Minibinder variants against a clostridial acyltransferase

The N-terminal stretch of the phospholipid/glycerol acyltransferase domain-containing protein from Clostridia poses a problem of mixed chemistry. Aliphatic and aromatic side chains, which favor burial, lie among lysines and arginines, whose charges are costly to remove from water. A binder has to accommodate both while holding its own fold.

Target sequence: MYKYLFYLLAVIPKTIRKKVSKRLARYFIQKYAVIDANGLENIPKVENVIFIANHLSNADGLIMQYVLEKAKAVTFLAGVKLQDELITSMVLELIPHIQIHPNKPDRKALREAIEVVKNSNSLFIFPEGTRSRAGELLKGRSGVVLIARNTNSLIVPIGIWGTEKLLPINAKGKMSREWFSRADVYINIGKPFSLASLSEEGEVIDLMMLRIAQLLPEKYKGYYK

The starting design is a three-helix minibinder of 63 residues: MSEEEQFKRFVKILKIVKSEFRKEGRDDWSIKNLREKLEKLLKKAPEEDKPFIRFMLKVLGGD

In silico complex, binder last:
């Protein structure tokens, strides 16, 4: 029923389409997601920060934008995929983002991310670089380390789960098969940290990912058990 | 009701609203003006269309 509503947005003028889409997304989040968010008080109030989180679903960005909206203006670092589902397309329309190419260094996107953090918004990164199909934390990619070093920004780790039930990964989503199912969604926002506070032993990215893992239930910790 | 029939009803309602904006010579919609058109349409719409108009108002309304 509701999956066709986003196609109806083409009937309305472009000038209000984003606003209508935002209200429609808010309605569906409130209808399908029971959000239990903890640790919002850990978010620094003044400075821009780098949020890092695990990635389980195309809904993750939309949920985090909804939860963080009152606390921070946020720009997401998002991979581009040509065969995205309806919900992925909706997320890209609604969420301020920097597109990053997967599978190779993207120096332009990393510079843009650094400038955003320095000059305008907090940044949100999924260091795994993809959604986890198994529902377990994957090895992090080191691009976030470069951004954190060049900005000297505090890093705020986030554990999110339940979105894999809210909006499951579609194995072959050609049609609007990817749609919301009612689910509990859990968000743990950890204490901010700096790169300087991390141990000099071990890879920096793995130390950062451990901060995400400690916010997750055991079954989601995956590579970082 | 089928998803196709629901889609057709939403298209019908939005086309009526678009026509009302054109009669006023306006191309710049706002959430406020869209709600106002839908509220006026709700008063005179057939009973079978009213649930869809109420849904649109709920989505667009800050309650």
């Amino acid at each position: 029923m509701y999956k066709y509503l986003f196609y109806l947005l083409a009937v309305i003028p472009k000038t209000i389409r984003k606003k209508v889409s935002k209200r429609l997304a808010r309605y569906f989040i409130q209808k399908y997601a029971v959000i239990d968010a903890n640790g919002l008080e850990n978010i620094p109030k003044v400075e821009n920060v780098i949020f890092i989180a695990n990635h389980l679903s195309n809904a993750d960005g939309l949920i985090m934008q909804y939860v963080l909206e009152k606390a921070k203006a946020v720009t997401f670092l998002a991979g581009v995929k040509l065969q995205d589902e309806l919900i992925t397309s909706m997320v890209l329309e609604l969420i301020p983002h920097i597109q990053i190419h997967p599978n190779k260094p993207d120096r332009k996107a990393l510079r843009e991310a650094i400038e955003v953090v320095k000059n305008s918004n907090s940044l949100f990164i999924f260091p795994e670089g993809t959604r986890s199909r198994a529902g377990e934390l994957l090895k992090g990619r080191s691009g976030v380390v470069l951004i954190a070093r060049n900005t000297n920004s505090l890093i705020v780790p986030i554990g999110i789960w339940g979105t894999e039930k809210l909006l499951p990964i579609n194995a072959k989503g050609k049609m609007s098969r990817e749609w919301f199912s009612r689910a509990d969604v859990y968000i743990n926002i950890g204490k901010p940290f700096s790169l300087a506070s991390l141990s000099e032993e071990g890879e920096v990215i793995d130390l950062m990912m451990l901060r995400i893992a400690q916010l997750l239930p055991e079954k989601y910790k995956g590579y970082y058990k | 009701m089928s998803e196709e029939e629901q889609f057709k009803r939403f298209v019908k309602i939005l086309k009526i609203v678009k026509s009302e904006f054109r009669k006023e010579g306006r191309d710049d919609w706002s959430i406020k003006n869209l709600r106002e058109k839908l509220e006026k349409l709700l008063k005179k719409a057939p009973e079978e269309d009213k649930p869809f108009i109420r849904f649109m108002l709920k989505v667009l309304g800050g309650d």

All structures and effects on binding described here are computed, not measured, and reflect how a structure prediction model judges the interface. Each mutant is made from the best design so far and compared with it. At first that is the starting design, which the model cannot place reliably on the target, so its contacts are unknown.

1. The first mutant pairs p.Glu3Ile in binder helix 1 with p.Leu60Pro in helix 3. Predicted affinity decreases, and the binding position remains uncertain. Proline lacks the amide hydrogen needed for helical hydrogen bonding and may distort the end of helix 3, although its effect cannot be separated from that of the isoleucine.

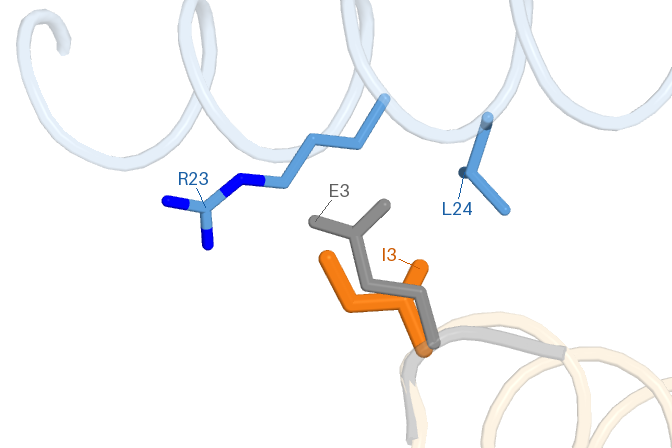
The p.Glu3Ile swap with the old binder overlaid on the new pose, showing the old side chain in gray, the new one in orange, and target Arg23 and Leu24 in blue. Each close-up shows one of several predicted models, with close polar atoms joined by dashes; the text goes by what most predictions agree on, which may be fewer bonds.

2. Here p.Phe7Leu removes a ring from helix 1, p.Asp27Glu lengthens an acidic loop residue, and p.Ile31Arg puts a charge on helix 2. The result is a decrease in predicted affinity, with no dependable placement. Giving up hydrophobic surface at two positions is a plausible cause, but there are no contacts to confirm it.

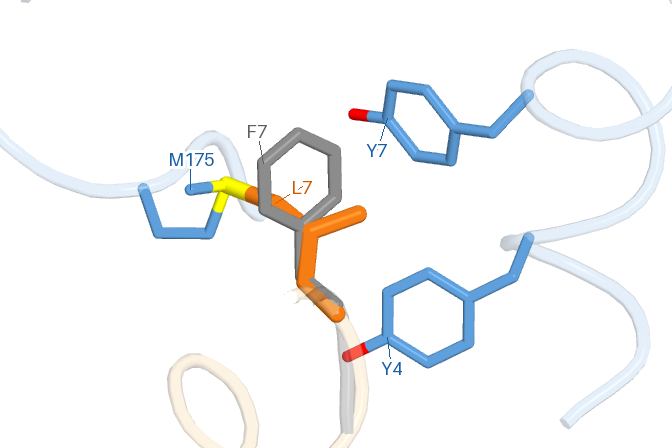
The p.Phe7Leu swap near target Tyr4, Tyr7 and Met175, with the old binder overlaid on the new pose.

3. This mutant neutralizes a helix 1 charge with p.Glu3Gln and adds neighboring rings through p.Ser30Tyr in the loop and p.Ile31Tyr in helix 2. Predicted affinity falls below that of the starting design. Two tyrosines might crowd the entry to helix 2, though the complex is too uncertain to show this.

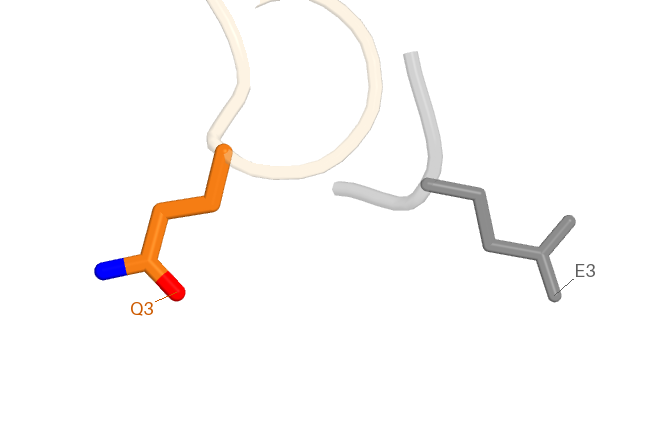
The p.Glu3Gln swap with the old binder overlaid on the new pose and no target residue near enough to draw.

4. Two helix 1 swaps, p.Phe10Leu and p.Lys18Tyr, accompany p.Trp29Phe in the loop. Together they decrease predicted affinity. The set redistributes aromatic bulk, but without a trustworthy arrangement of the two chains the loss has no structural explanation.

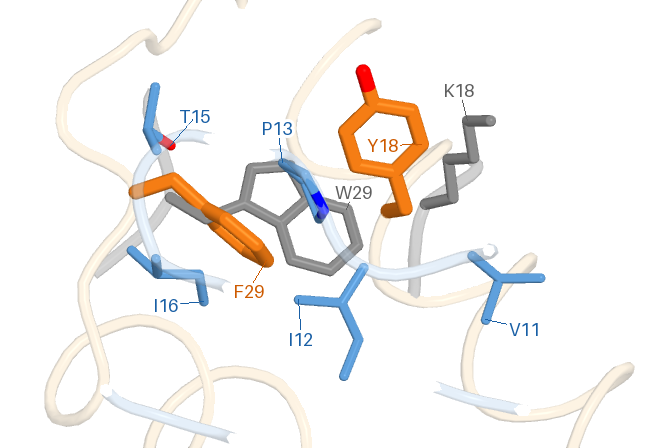
The p.Trp29Phe and p.Lys18Tyr swaps beside target Val11, Ile12, Pro13, Thr15 and Ile16.

5. A single swap, p.Leu34Tyr, replaces an aliphatic side chain in helix 2 with a larger, partly polar ring. Predicted affinity decreases, and the docking stays unresolved. Leucine is favored over tyrosine in this background, perhaps because the ring fits the available space less well.

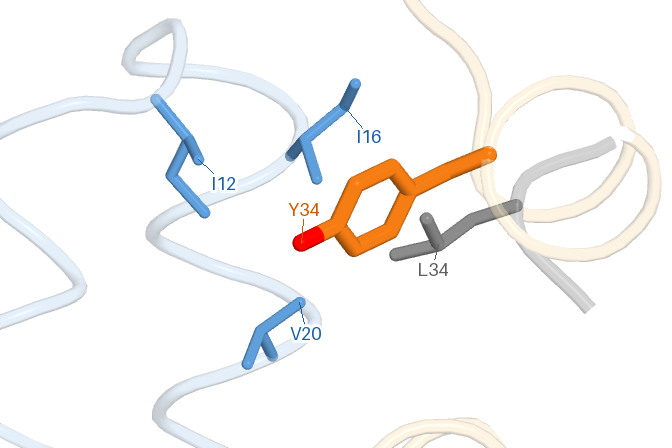
The p.Leu34Tyr swap with target Ile12, Ile16 and Val20.

6. Helix 1 receives p.Gln6Gly and p.Val11Glu, while helix 3 receives p.Gly61Asp. With a decrease in predicted affinity, the starting design remains the best design so far. No reliable contacts emerge. Glycine may loosen helix 1, and glutamate may put a charge where a nonpolar group is preferred.

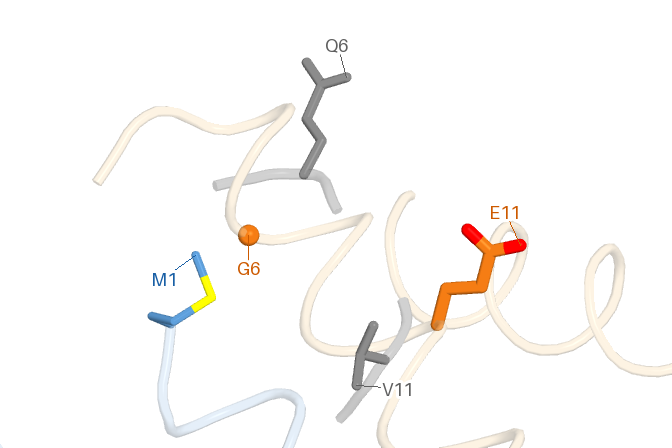
The p.Val11Glu and p.Gln6Gly swaps with target Met1, the old binder overlaid on the new pose.

7. This mutant combines p.Val11Ile in helix 1 with p.Asn33Glu and p.Arg35Lys in helix 2. Predicted affinity increases greatly, and all three swaps are carried forward. The binder now takes a defined position, with its Ile11 against target Tyr7 and Leu8, while its Glu33 and Lys35 make no persistent target contact. Isoleucine's extra carbon may fill the space against that nonpolar patch better than valine does. The helix 2 swaps could also help through the binder's fold, so the gain belongs to the set.

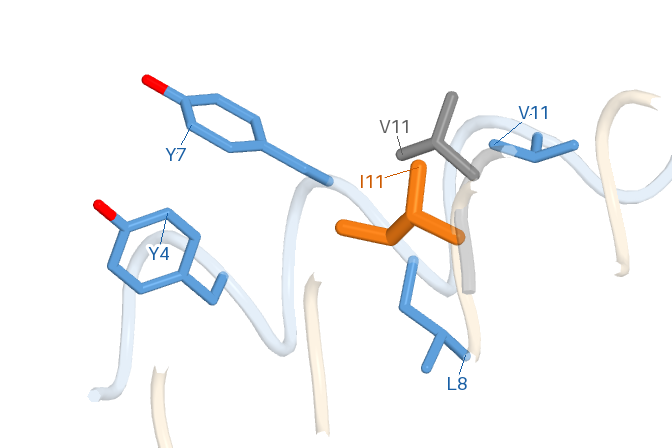
The p.Val11Ile swap among target Tyr4, Tyr7, Leu8 and Val11.

8. The swaps p.Glu3Lys and p.Gly62Leu alter opposite ends of the binder. In helix 1, Glu3 touches target Met1 and hydrogen bonds to target Tyr32; in the terminal loop, Gly62 has a backbone hydrogen bond with target Arg23. Predicted affinity increases, making this the best design so far. Binder Lys3 still touches target Met1, and Leu62 rests on target Tyr27, but neither earlier hydrogen bond appears in this model. Added nonpolar contact or the charge reversal could be responsible, and the pair does not distinguish them.

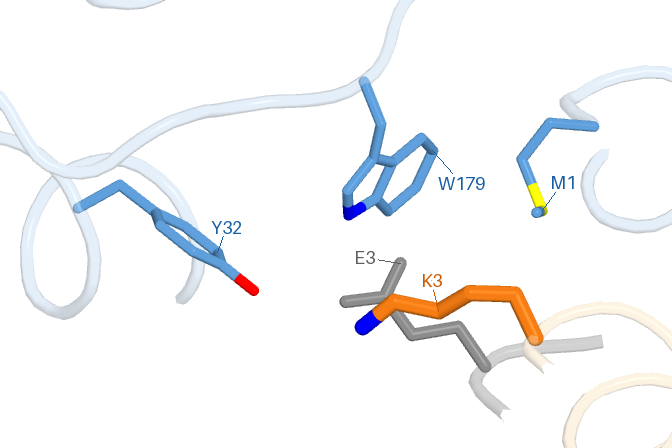
The p.Glu3Lys swap with target Met1, Tyr32 and Trp179.

9. Next come p.Glu4Gln in helix 1 and p.Leu62Glu in the terminal loop. Binder Glu4 lies against target Tyr4 and hydrogen bonds to it, while Leu62 contacts target Tyr27. Predicted affinity is essentially unchanged, and neither swap is kept. Gln4 preserves both interactions with the tyrosine, suggesting that they do not need a negative charge. Glu62 has no lasting target contact, so the leucine's packing appears dispensable at this stage, unless the two swaps offset each other.

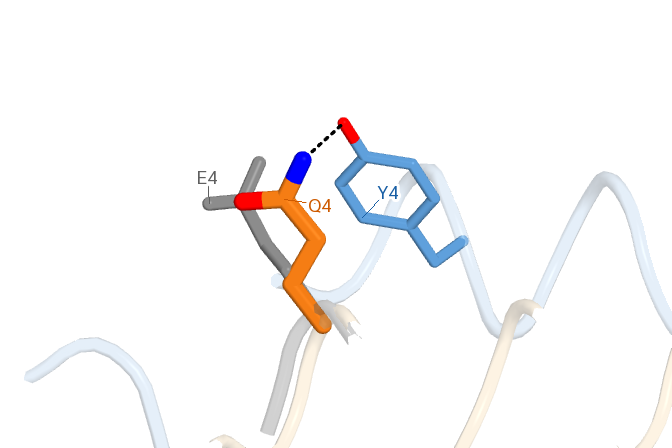
The p.Glu4Gln swap beside target Tyr4.

10. The lone swap p.Ile31Asp changes a helix 2 residue that sits against target Ile16, Lys19, Val20 and Arg23. Predicted affinity decreases sharply, and the model no longer settles on a placement. Nearby lysine and arginine might seem to invite an acid, but their long hydrocarbon stems can form a nonpolar surface with isoleucine and valine. Aspartate probably covers that surface poorly and pays a penalty for shedding water. Binder Ile31 stays.

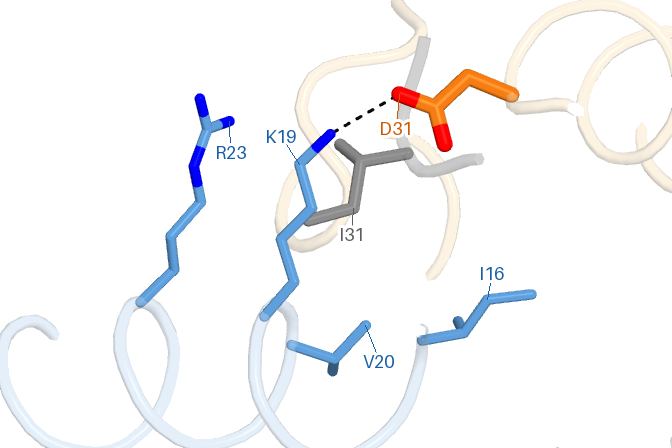
The p.Ile31Asp swap among target Ile16, Lys19, Val20 and Arg23.

11. In helix 3, p.Met56Trp replaces a methionine that has no consistent contact with the target. A large increase in predicted affinity follows, and the swap is carried forward. Binder Trp56 reaches target Leu8 and Leu24. Elsewhere, binder Phe55 gains contact with target Leu24 and Lys58 with target Tyr27, while Phe10 largely withdraws from target Leu8 and Ile11 loses target Tyr7. The broad, rigid indole probably bridges the two leucines and seats helix 3 more fully, outweighing the losses along helix 1.

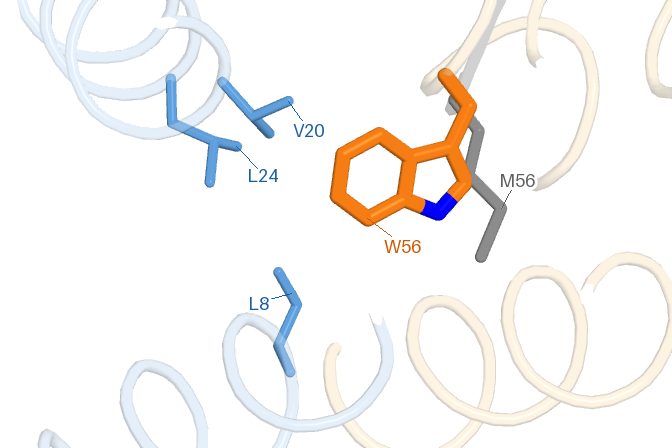
The p.Met56Trp swap with target Leu8, Val20 and Leu24.

12. Three tryptophans enter through p.Phe10Trp and p.Leu14Trp in helix 1 and p.Leu60Trp in helix 3. Beforehand, binder Phe10 only grazes target Leu8, Leu14 nestles against target Leu8, Val11 and Ile12, and Leu60 has a backbone hydrogen bond with target Arg23. Predicted affinity decreases steeply, and the binding position becomes uncertain. The added bulk may overfill the interface or the binder's core. Position 14, already well surrounded, is a reasonable suspect, but no swap is isolated.

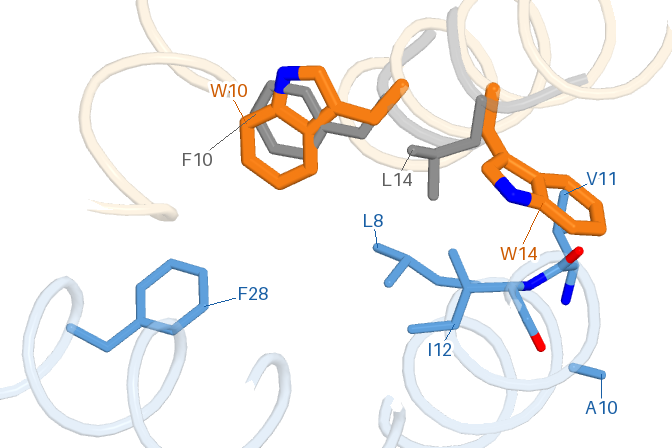
The p.Leu14Trp and p.Phe10Trp swaps overlaid on the earlier design's pose, with target Leu8, Ala10, Val11, Ile12 and Phe28.

13. The swap p.Trp29Tyr shrinks a binder loop aromatic that covers target Ile12, Pro13 and Ile16. Predicted affinity holds about level, and the best design so far keeps its tryptophan. Binder Tyr29 touches only target Pro13, while binder Leu60 picks up contact with target Val20. A ring against the proline may be sufficient, or the new leucine contact may compensate for the smaller footprint.

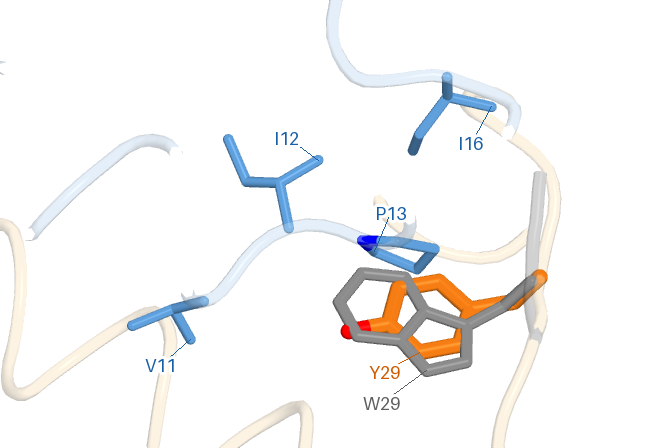
The p.Trp29Tyr swap beside target Val11, Ile12, Pro13 and Ile16.

14. This mutant carries p.Ile11Trp in helix 1, p.Trp29Met in the loop and p.Trp56Phe in helix 3. Binder Ile11 touches target Leu8, Trp29 covers target Ile12, Pro13 and Ile16, and Trp56 spans target Leu8 and Leu24. The combination greatly decreases predicted affinity and leaves no reliable complex. Crowding at position 11, loss of the loop's ring and shorter reach at position 56 are all possible contributors.

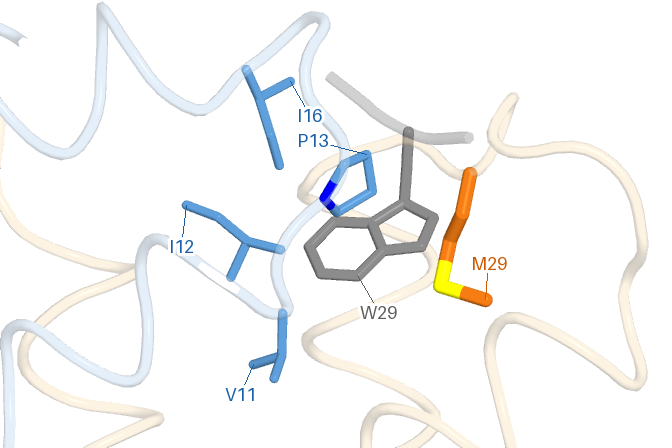
The p.Trp29Met swap with target Val11, Ile12, Pro13 and Ile16.

15. Now p.Trp29Met is paired with p.Val59Ser in helix 3. Binder Trp29 lies on the patch around target Pro13, and Val59 fits against target Arg23, Leu24 and Tyr27. There is a large decrease in predicted affinity, with no defined placement. Small, polar serine would probably leave the valine's nonpolar site poorly covered. Methionine at position 29 is shared with the previous mutant but is never tested alone, so its part remains open.

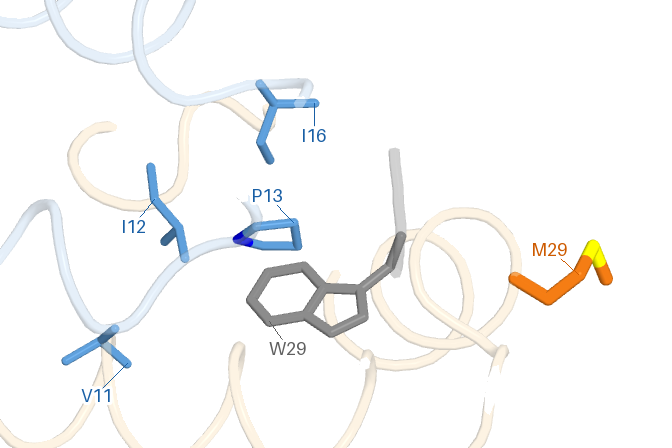
The p.Trp29Met swap overlaid on the earlier design's pose, near target Val11, Ile12, Pro13 and Ile16.

16. The loop swaps p.Ser30Met and p.Leu62Gln join p.Phe55Glu in helix 3. Binder Ser30 just brushes target Ile16, and Phe55 lies against target Leu24, Tyr27 and Phe28. Binder Leu62 now contacts target Arg26 and Tyr27 and has a backbone hydrogen bond with target Arg23. Predicted affinity decreases by a wide margin, and the model cannot place the mutant with confidence. A charge on the hydrophobic patch beneath Phe55 seems the likeliest cause, especially as position 62 tolerates glutamate in mutant 9, but the three effects are not separated.

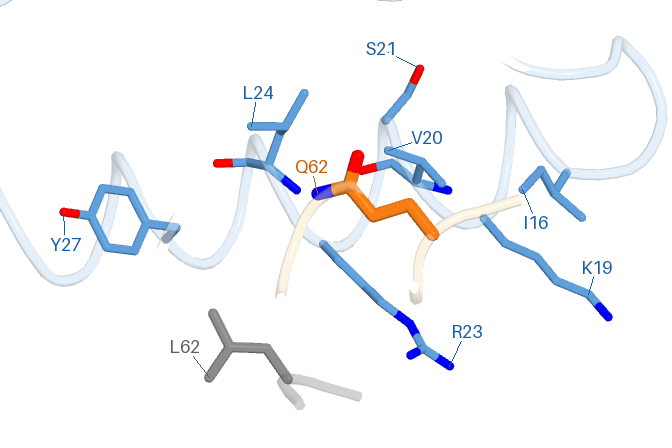
The p.Leu62Gln swap overlaid on the earlier design's pose, with target residues including Val20, Arg23, Leu24 and Tyr27.

The best design overall is mutant 11, which differs from the start by p.Glu3Lys, p.Val11Ile, p.Asn33Glu, p.Arg35Lys, p.Met56Trp and p.Gly62Leu. Its predicted affinity is far higher than that of the starting design, and its interface is modelled with confidence.

Final sequence: MSKEEQFKRFIKILKIVKSEFRKEGRDDWSIKELKEKLEKLLKKAPEEDKPFIRFWLKVLGLD

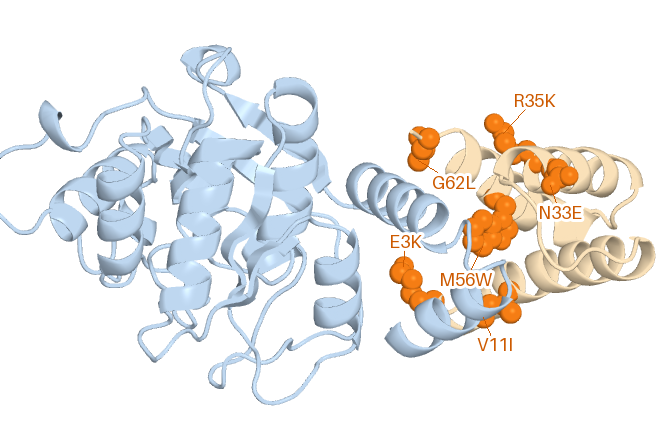
The whole final complex, with the target in pale blue, the binder in pale orange and side chains that differ from the start as orange spheres.

The predictions favor a binder that lays a broad hydrophobic face over the target's N-terminal helices. On helix 3, that means tryptophan at position 56 to span target Leu8 and Leu24, flanked by aromatic Phe55 and compact, nonpolar Val59 near target Leu24 and Tyr27. On helix 2, it means isoleucine at position 31, despite the positive charges around it. Positions 31 and 56 have the clearest support, since a single swap at each has a large predicted effect.

On helix 1, the favored design puts aliphatic Ile11 and Leu14 against target Leu8, and Phe7 among target Met1, Tyr4, Leu5, Leu8, Phe28 and Trp179. At loop position 29, tryptophan and tyrosine serve about equally over target Pro13. Polar groups border this face: in the final model, binder Lys3, Glu4 and Asp28 hydrogen bond to target Tyr32, Tyr4 and Thr15 respectively, and the binder's C-terminal end makes backbone hydrogen bonds with target Arg23 and Arg26.

The predictions disfavor aspartate at binder position 31 and, in the starting background, tyrosine at 34. With less certainty, because the swaps come in groups, they also argue against charged or polar residues at 55 and 59, tryptophan at 10, 11, 14 or 60, methionine at 29, and new helix-breaking residues within the helices.